# Mutating a minibinder against the YeeJ Big-1 domain

The target is the Big-1 domain of YeeJ, an inverse autotransporter adhesin from Escherichia coli O157:H7.

Target sequence: QVTLNIPAQQVVTNNSDSVQLTATVKDPSNHPVAGITVNFTMPQDVAANFTLENNGIAITQANGEAHVTLKGKKAGTHTVTATLGNNNASDAQPVTFV

Starting binder: SNLKITIDETSKVEEDKDGDLIQKVNLDVKLTSDSGKKVSGEFDPESPIPANMVKKLSEEQLRNLFSQIIPARIEAAIEYLKELL

This is the structural model for those sequences.
Amino acid sequence: QVTLNIPAQQVVTNNSDSVQLTATVKDPSNHPVAGITVNFTMPQDVAANFTLENNGIAITQANGEAHVTLKGKKAGTHTVTATLGNNNASDAQPVTFV
Amino acid sequence: SNLKITIDETSKVEEDKDGDLIQKVNLDVKLTSDSGKKVSGEFDPESPIPANMVKKLSEEQLRNLFSQIIPARIEAAIEYLKELL
Repeated sequence: QVTLNIPAQQVVTNNSDSVQLTATVKDPSNHPVAGITVNFTMPQDVAANFTLENNGIAITQANGEAHVTLKGKKAGTHTVTATLGNNNASDAQPVTFV
Repeated sequence: SNLKITIDETSKVEEDKDGDLIQKVNLDVKLTSDSGKKVSGEFDPESPIPANMVKKLSEEQLRNLFSQIIPARIEAAIEYLKELL
């Protein structure tokens, strides 16, 4: 199970200010899972306007959380998707740039 | 409140037939409390990176990801054993 969290904030489209994306991974017993590869992606049609840390790939830590930063230069509300490398489970959440 | 922690760690990375990279780690972890109570465990976690993600990363980025996995696996093993003290 993966849950994507994005701070409820508006990010400036200056391609410098950033927001931290967090994916939390838990097993069926609700325990955090470390060492899971997570791929964070933006929609393909706008992806060139955004920069994800490490090309959107991070590893969950002992608390089950994987983090990347996101910045961009295209205004609007866009859907960010977090996808697990081990089983392709995913979650998606909106991010707003102004 | 002080713990003695002993960790013996080895790791390797293997590529499977599909191009996935798999980090295999062996951990031998021992905890000793101030009162002398002891717990220990051996852990063999595996961390796959699918081929489609491997293609997105440089060799340096892959090394960085694999290096991040080791501390995370050690921390998880320690936390598991602490629950047994």

All structures and binding effects here are computed, and it would take experiments to confirm them.

## Round 1: L65A and E75S

Both mutations fall in the binder's second helix, where L65 packs against target I59 and E75 against target A62. Against the starting design, our first baseline, the variant loses on predicted affinity.

It has no reliable docked position. Shortening both side chains may remove useful packing, though either could be responsible.

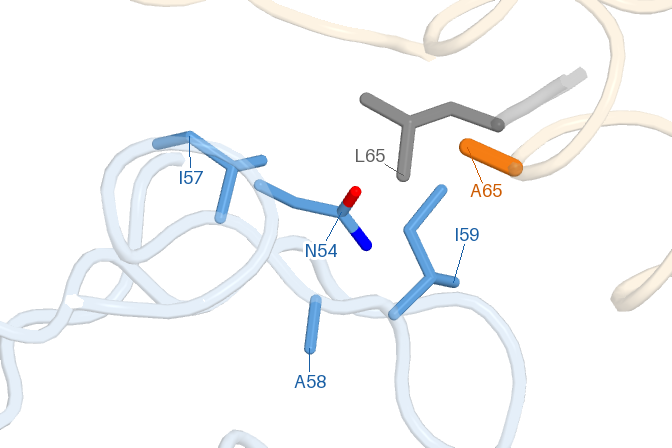
L65A near target N54, I57, A58 and I59, with the old side chain in gray, the new one in orange and target residues in blue. Dashes in these pictures mark polar contacts in a single prediction; some don't hold up in repeat predictions, and the text doesn't count them.

## Round 2: L65Y

Now the leucine on target I59 becomes tyrosine, with no other change. L65Y is predicted to destabilize the complex.

Again the binder's placement is uncertain. A rigid aromatic ring may be too bulky for the space beside I59, so the starting design stays.

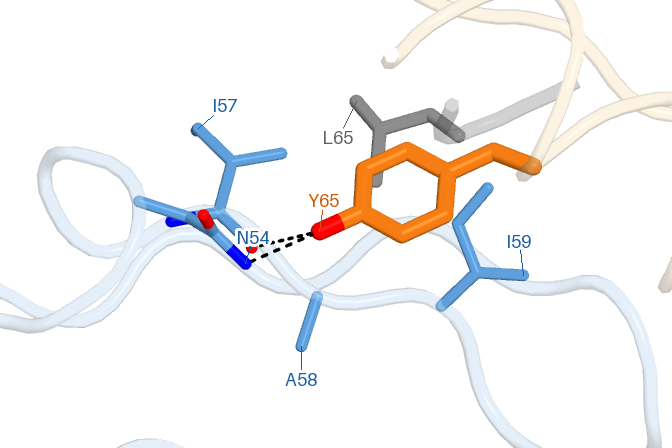
L65Y beside target N54, I57, A58 and I59.

## Round 3: R73H

Binder R73, further along the second helix, hydrogen bonds to the backbone of target A34. Judged against the baseline, R73H improves predicted binding.

The histidine gives up that bond and only grazes target A34 and G35, so the contacts don't explain the gain. Perhaps holding a long, charged arginine there costs more than its bond repays. R73H joins the baseline.

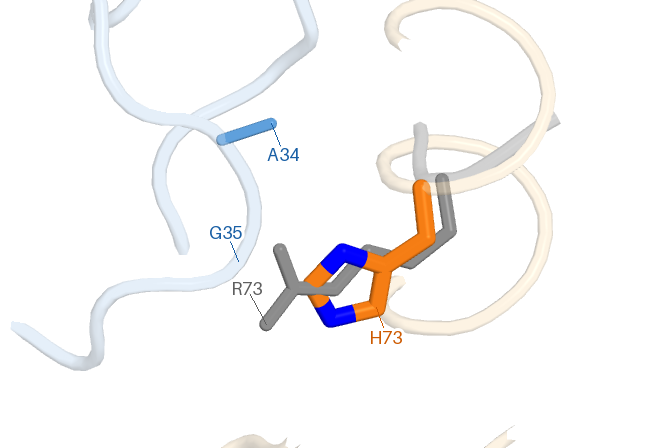
R73H next to target A34 and G35.

## Round 4: L65T

This mutation puts a small, polar threonine in place of the leucine resting on target I59. I'd call L65T about neutral for predicted binding.

T65 still packs on I59 and adds a hydrogen bond to target N54. That bond plausibly offsets the smaller hydrophobic surface. The baseline keeps leucine.

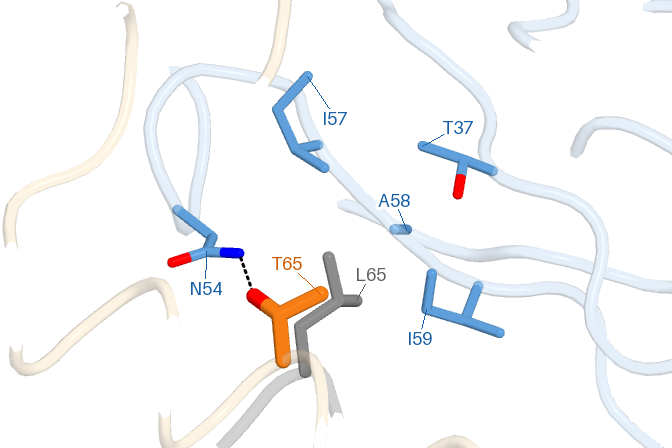
L65T with target T37, N54, I57, A58 and I59.

## Round 5: L65I and Q68R

Binder L65 and Q68 sit a helical turn apart, and both lean on target I59. Against the baseline, the double mutant loses on predicted affinity.

I65 packs on target I57 and I59, but R68 leaves I59 and only brushes target E53 and Q61. Binder P48 also loses contact with target N86. These losses may outweigh the isoleucine's extra packing, but neither mutation can be singled out, and both are dropped.

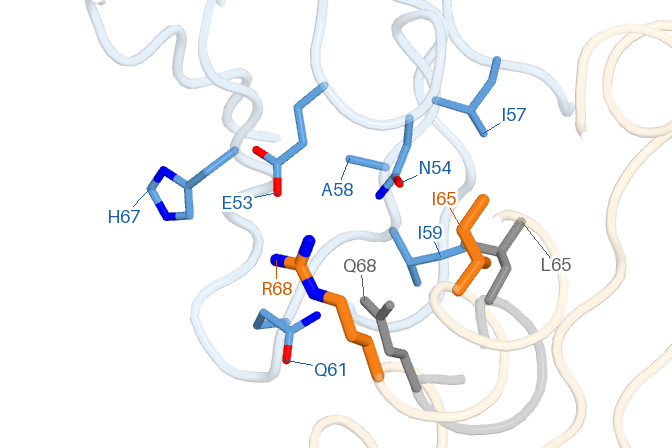
L65I and Q68R among target E53, N54, I57, A58, I59, Q61 and H67.

## Round 6: K56E and L65M

Binder K56, in the first helix, hydrogen bonds to target N39 and N55 and packs on target N55 and I57. It becomes glutamate, while L65, on target I59, becomes methionine. Together they are expected to destabilize the complex.

No dependable binding arrangement emerges. Glutamate cannot donate hydrogen bonds as lysine's side chain does, which is one possible cause, but methionine may contribute too. Neither is kept.

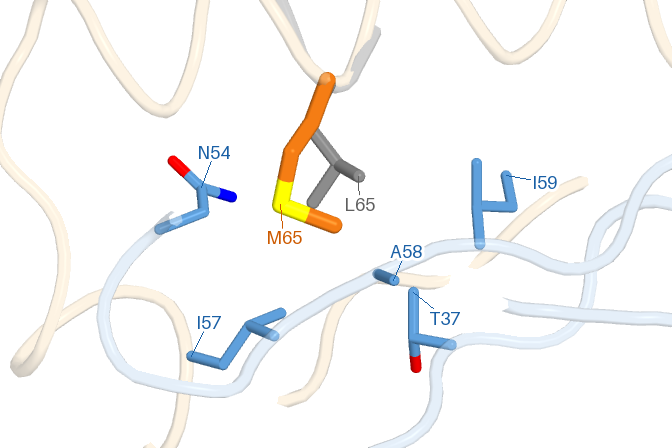
L65M near target T37, N54, I57, A58 and I59.

## Round 7: P48I

P48 lies in the binder's fourth strand and packs against target N86. Compared with the baseline, P48I gives better computed binding.

I48 makes a backbone hydrogen bond to target T37. Proline has no backbone NH and fits poorly in strands, whereas isoleucine favors them, so the gain probably comes through the main chain. The N86 contact fades, binder L65 picks up target A58, and binder M53 lets go of target G85. P48I is carried forward.

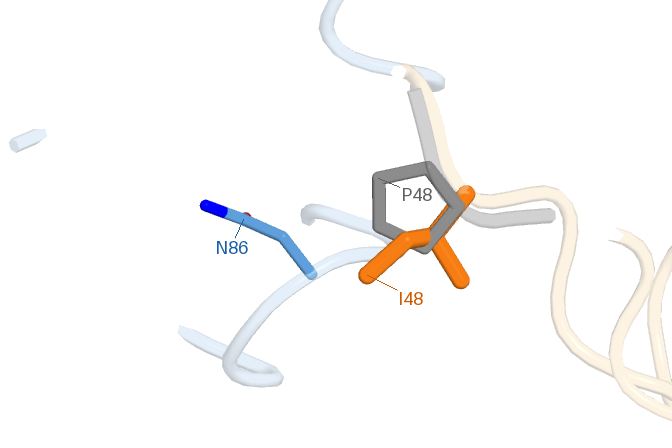
P48I beside target N86.

## Round 8: S58T

Binder S58 sits in the loop between the helices and has no lasting contact with the target. I'd call S58T a draw for predicted binding.

Threonine also stays clear of the target, so its extra methyl group presumably has little to act on. Serine stays.

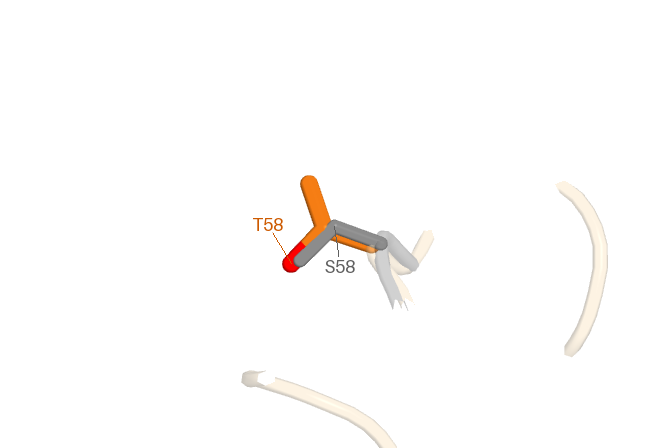
S58T, with no target residue close enough to draw.

## Round 9: P71T and E75D

In the binder's second helix, P71 makes no consistent target contact and E75 just grazes target A62. Against the baseline, this variant wins on predicted affinity by a wide margin.

Locally, little changes: T71 stays off the target and D75 still grazes A62. Elsewhere, binder I48 gains packing on target N86 and binder M53 on target V38. Binder K56, L57 and L65 lose packing on target N55, N54 and A58, respectively.

Proline disrupts a helix's hydrogen bonding, so removing it may let the binder seat better. That is only an inference, and the pair shares the credit. Both mutations enter the baseline.

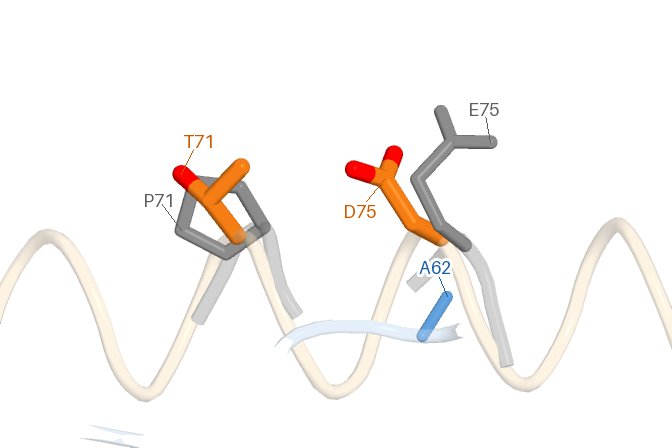
E75D and P71T, with target A62.

## Round 10: K24H

K24 belongs to the binder's second strand and makes no regular contact with the target. K24H is predicted to destabilize the complex severely.

The variant has no trustworthy docked position, which the contacts can't explain. Lysine may help support the binder's own fold, and it stays.

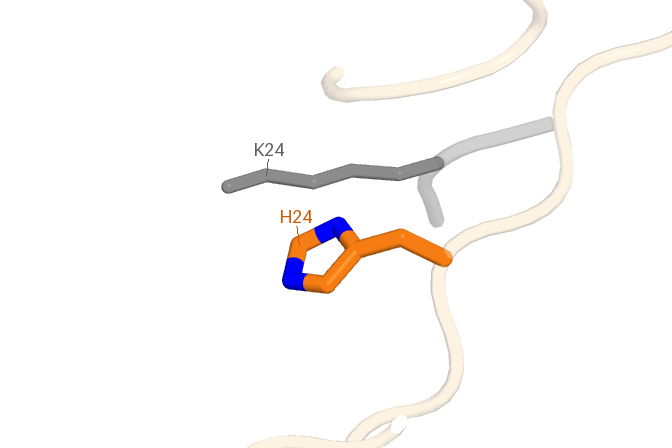
K24H laid onto the earlier design's pose, with no target residue near enough to show.

## Round 11: L57K

Binder L57, in the loop after the first helix, packs against target I57. Judged against the baseline, L57K sharply reduces predicted binding.

The binder no longer settles into a clear position. Lysine likely spoils a hydrophobic contact by bringing a charge to where leucine covered the target's isoleucine. L57 remains.

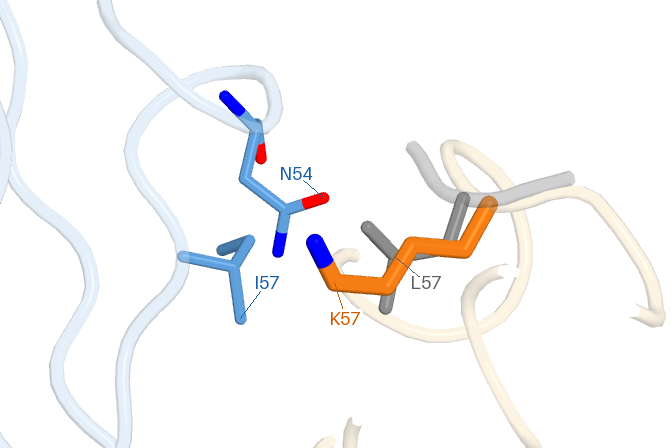
L57K laid onto the earlier design's pose, near target N54 and I57.

## Round 12: A72Y and H73M

Binder A72 lightly touches target A34, G35, T60, Q61 and A62, and its neighbor H73 skims target A34 and G35. I'd call this pair a heavy loser for predicted binding.

The modelled placement is unreliable. An alanine so closely surrounded probably leaves no room for tyrosine, although the methionine's effect can't be separated out. Both are discarded.

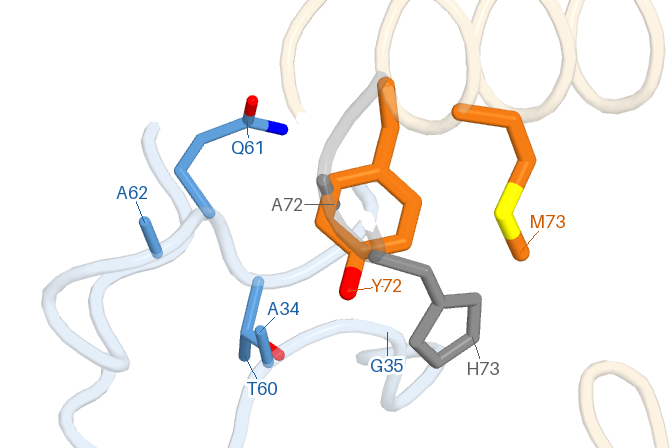
A72Y and H73M facing target A34, G35, T60, Q61 and A62.

## Round 13: K56S

Binder K56 hydrogen bonds to target N39, and to target N55 through both its side chain and its backbone. Against the baseline, K56S loses on predicted affinity.

S56 retains only the bond from its own backbone to N55. Serine seems too short to reach lysine's other partners. As with the earlier glutamate variant, losing a long hydrogen bond donor fits the result, and K56 stays.

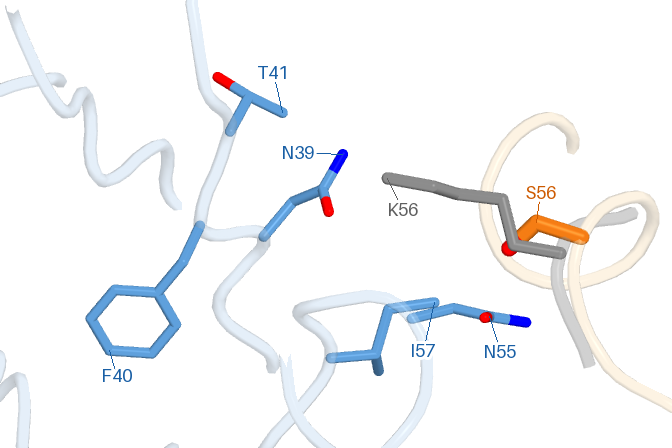
K56S with target N39, F40, T41, N55 and I57.

## Round 14: L65A and A72M

Binder L65 packs on target I59, while binder A72 sits lightly against target A34, G35 and the stretch from T60 to A62. The two mutations are expected to destabilize the complex greatly.

There is no convincing docked arrangement. Alanine may leave a gap at 65 while methionine crowds 72, and either could be enough. The baseline holds.

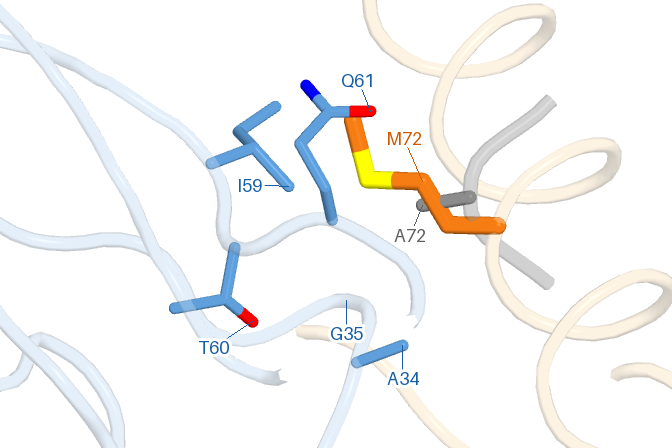
A72M near target A34, G35, I59, T60 and Q61.

## Round 15: I74R

I74 is in the binder's second helix and has no sustained target contact. Judged against the baseline, I74R makes essentially no change to predicted binding.

Arginine doesn't engage the target either, which probably explains why such a different side chain is tolerated. It is not adopted.

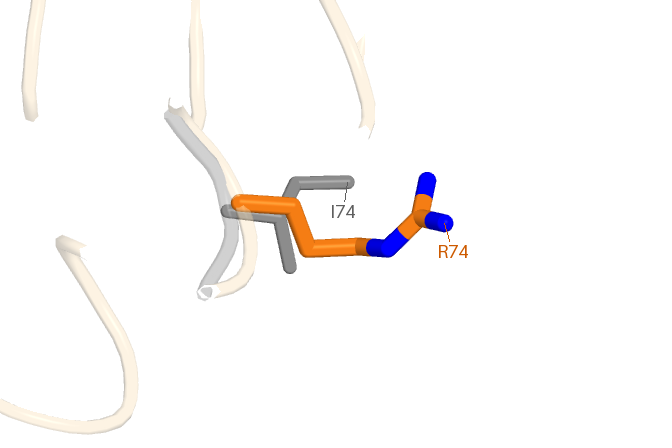
I74R, with no target residue within drawing range.

## Round 16: A72T

This time binder A72, with its glancing contacts around target G35 and Q61, changes alone. I'd call A72T a major loser for predicted binding.

T72 packs against target A34 and Q61, but closer contact needn't mean a better fit. Threonine may prop the helix away from the target, and its branched side chain also suits helices less well. Crowding would fit the tyrosine and methionine variants too. Alanine stays.

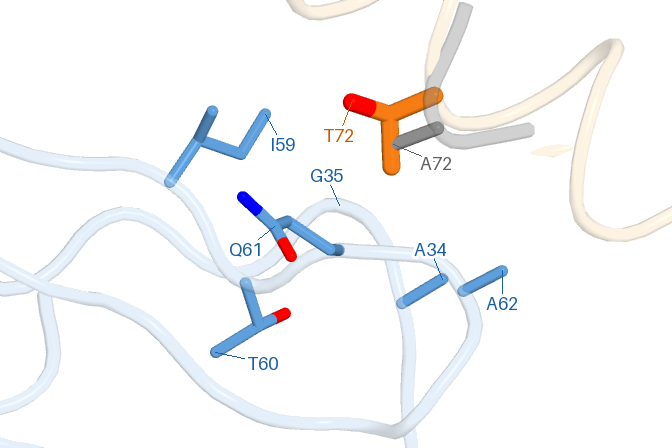
A72T among target A34, G35, I59, T60, Q61 and A62.

## What this target wants

The best design comes from round 9. It carries P48I, P71T, R73H and E75D, and is predicted to bind far better than the start, with a confidently modelled interface.

Final binder: SNLKITIDETSKVEEDKDGDLIQKVNLDVKLTSDSGKKVSGEFDPESIIPANMVKKLSEEQLRNLFSQIITAHIDAAIEYLKELL

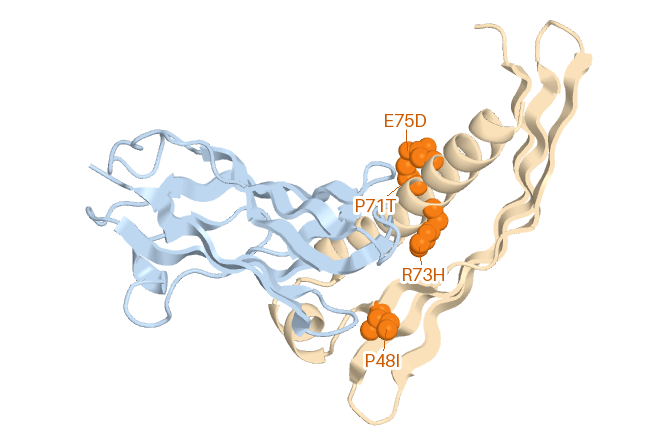
The whole final complex, with the target in pale blue, the binder in pale orange and side chains that differ from the start as orange spheres.

The predictions favor hydrophobic cover over target I57 and I59. Binder M53 and L57 lie on I57, with M53 also reaching target T37, V38 and N39, while binder L65 and I69 lie on I59. Leucine suits 57 and 65, though threonine does about as well at 65, where it can bond to target N54.

Around that patch, the modelled interface relies on hydrogen bonds. Binder 56 prefers lysine, a long donor that reaches target N39 and N55. Binder 48 does better with strand-friendly isoleucine than with proline, bonding through its backbone to target T37 and packing on target N86. Binder S47 bonds to the backbone of target G35, and binder Q61 to target N54. These two were never varied, nor were binder P50 and A76, which pack on target G85 and A62, respectively.

Along the second helix, the predictions favor a tiny alanine at 72, histidine over arginine at 73, and T71 with D75 as a pair. They argue against anything larger at 72, lysine at 57, tyrosine at 65 and a short side chain at 56. Away from the interface, binder positions 58 and 74 tolerate the swaps tried, but K24H shows that a residue with no steady target contact can still matter to predicted binding.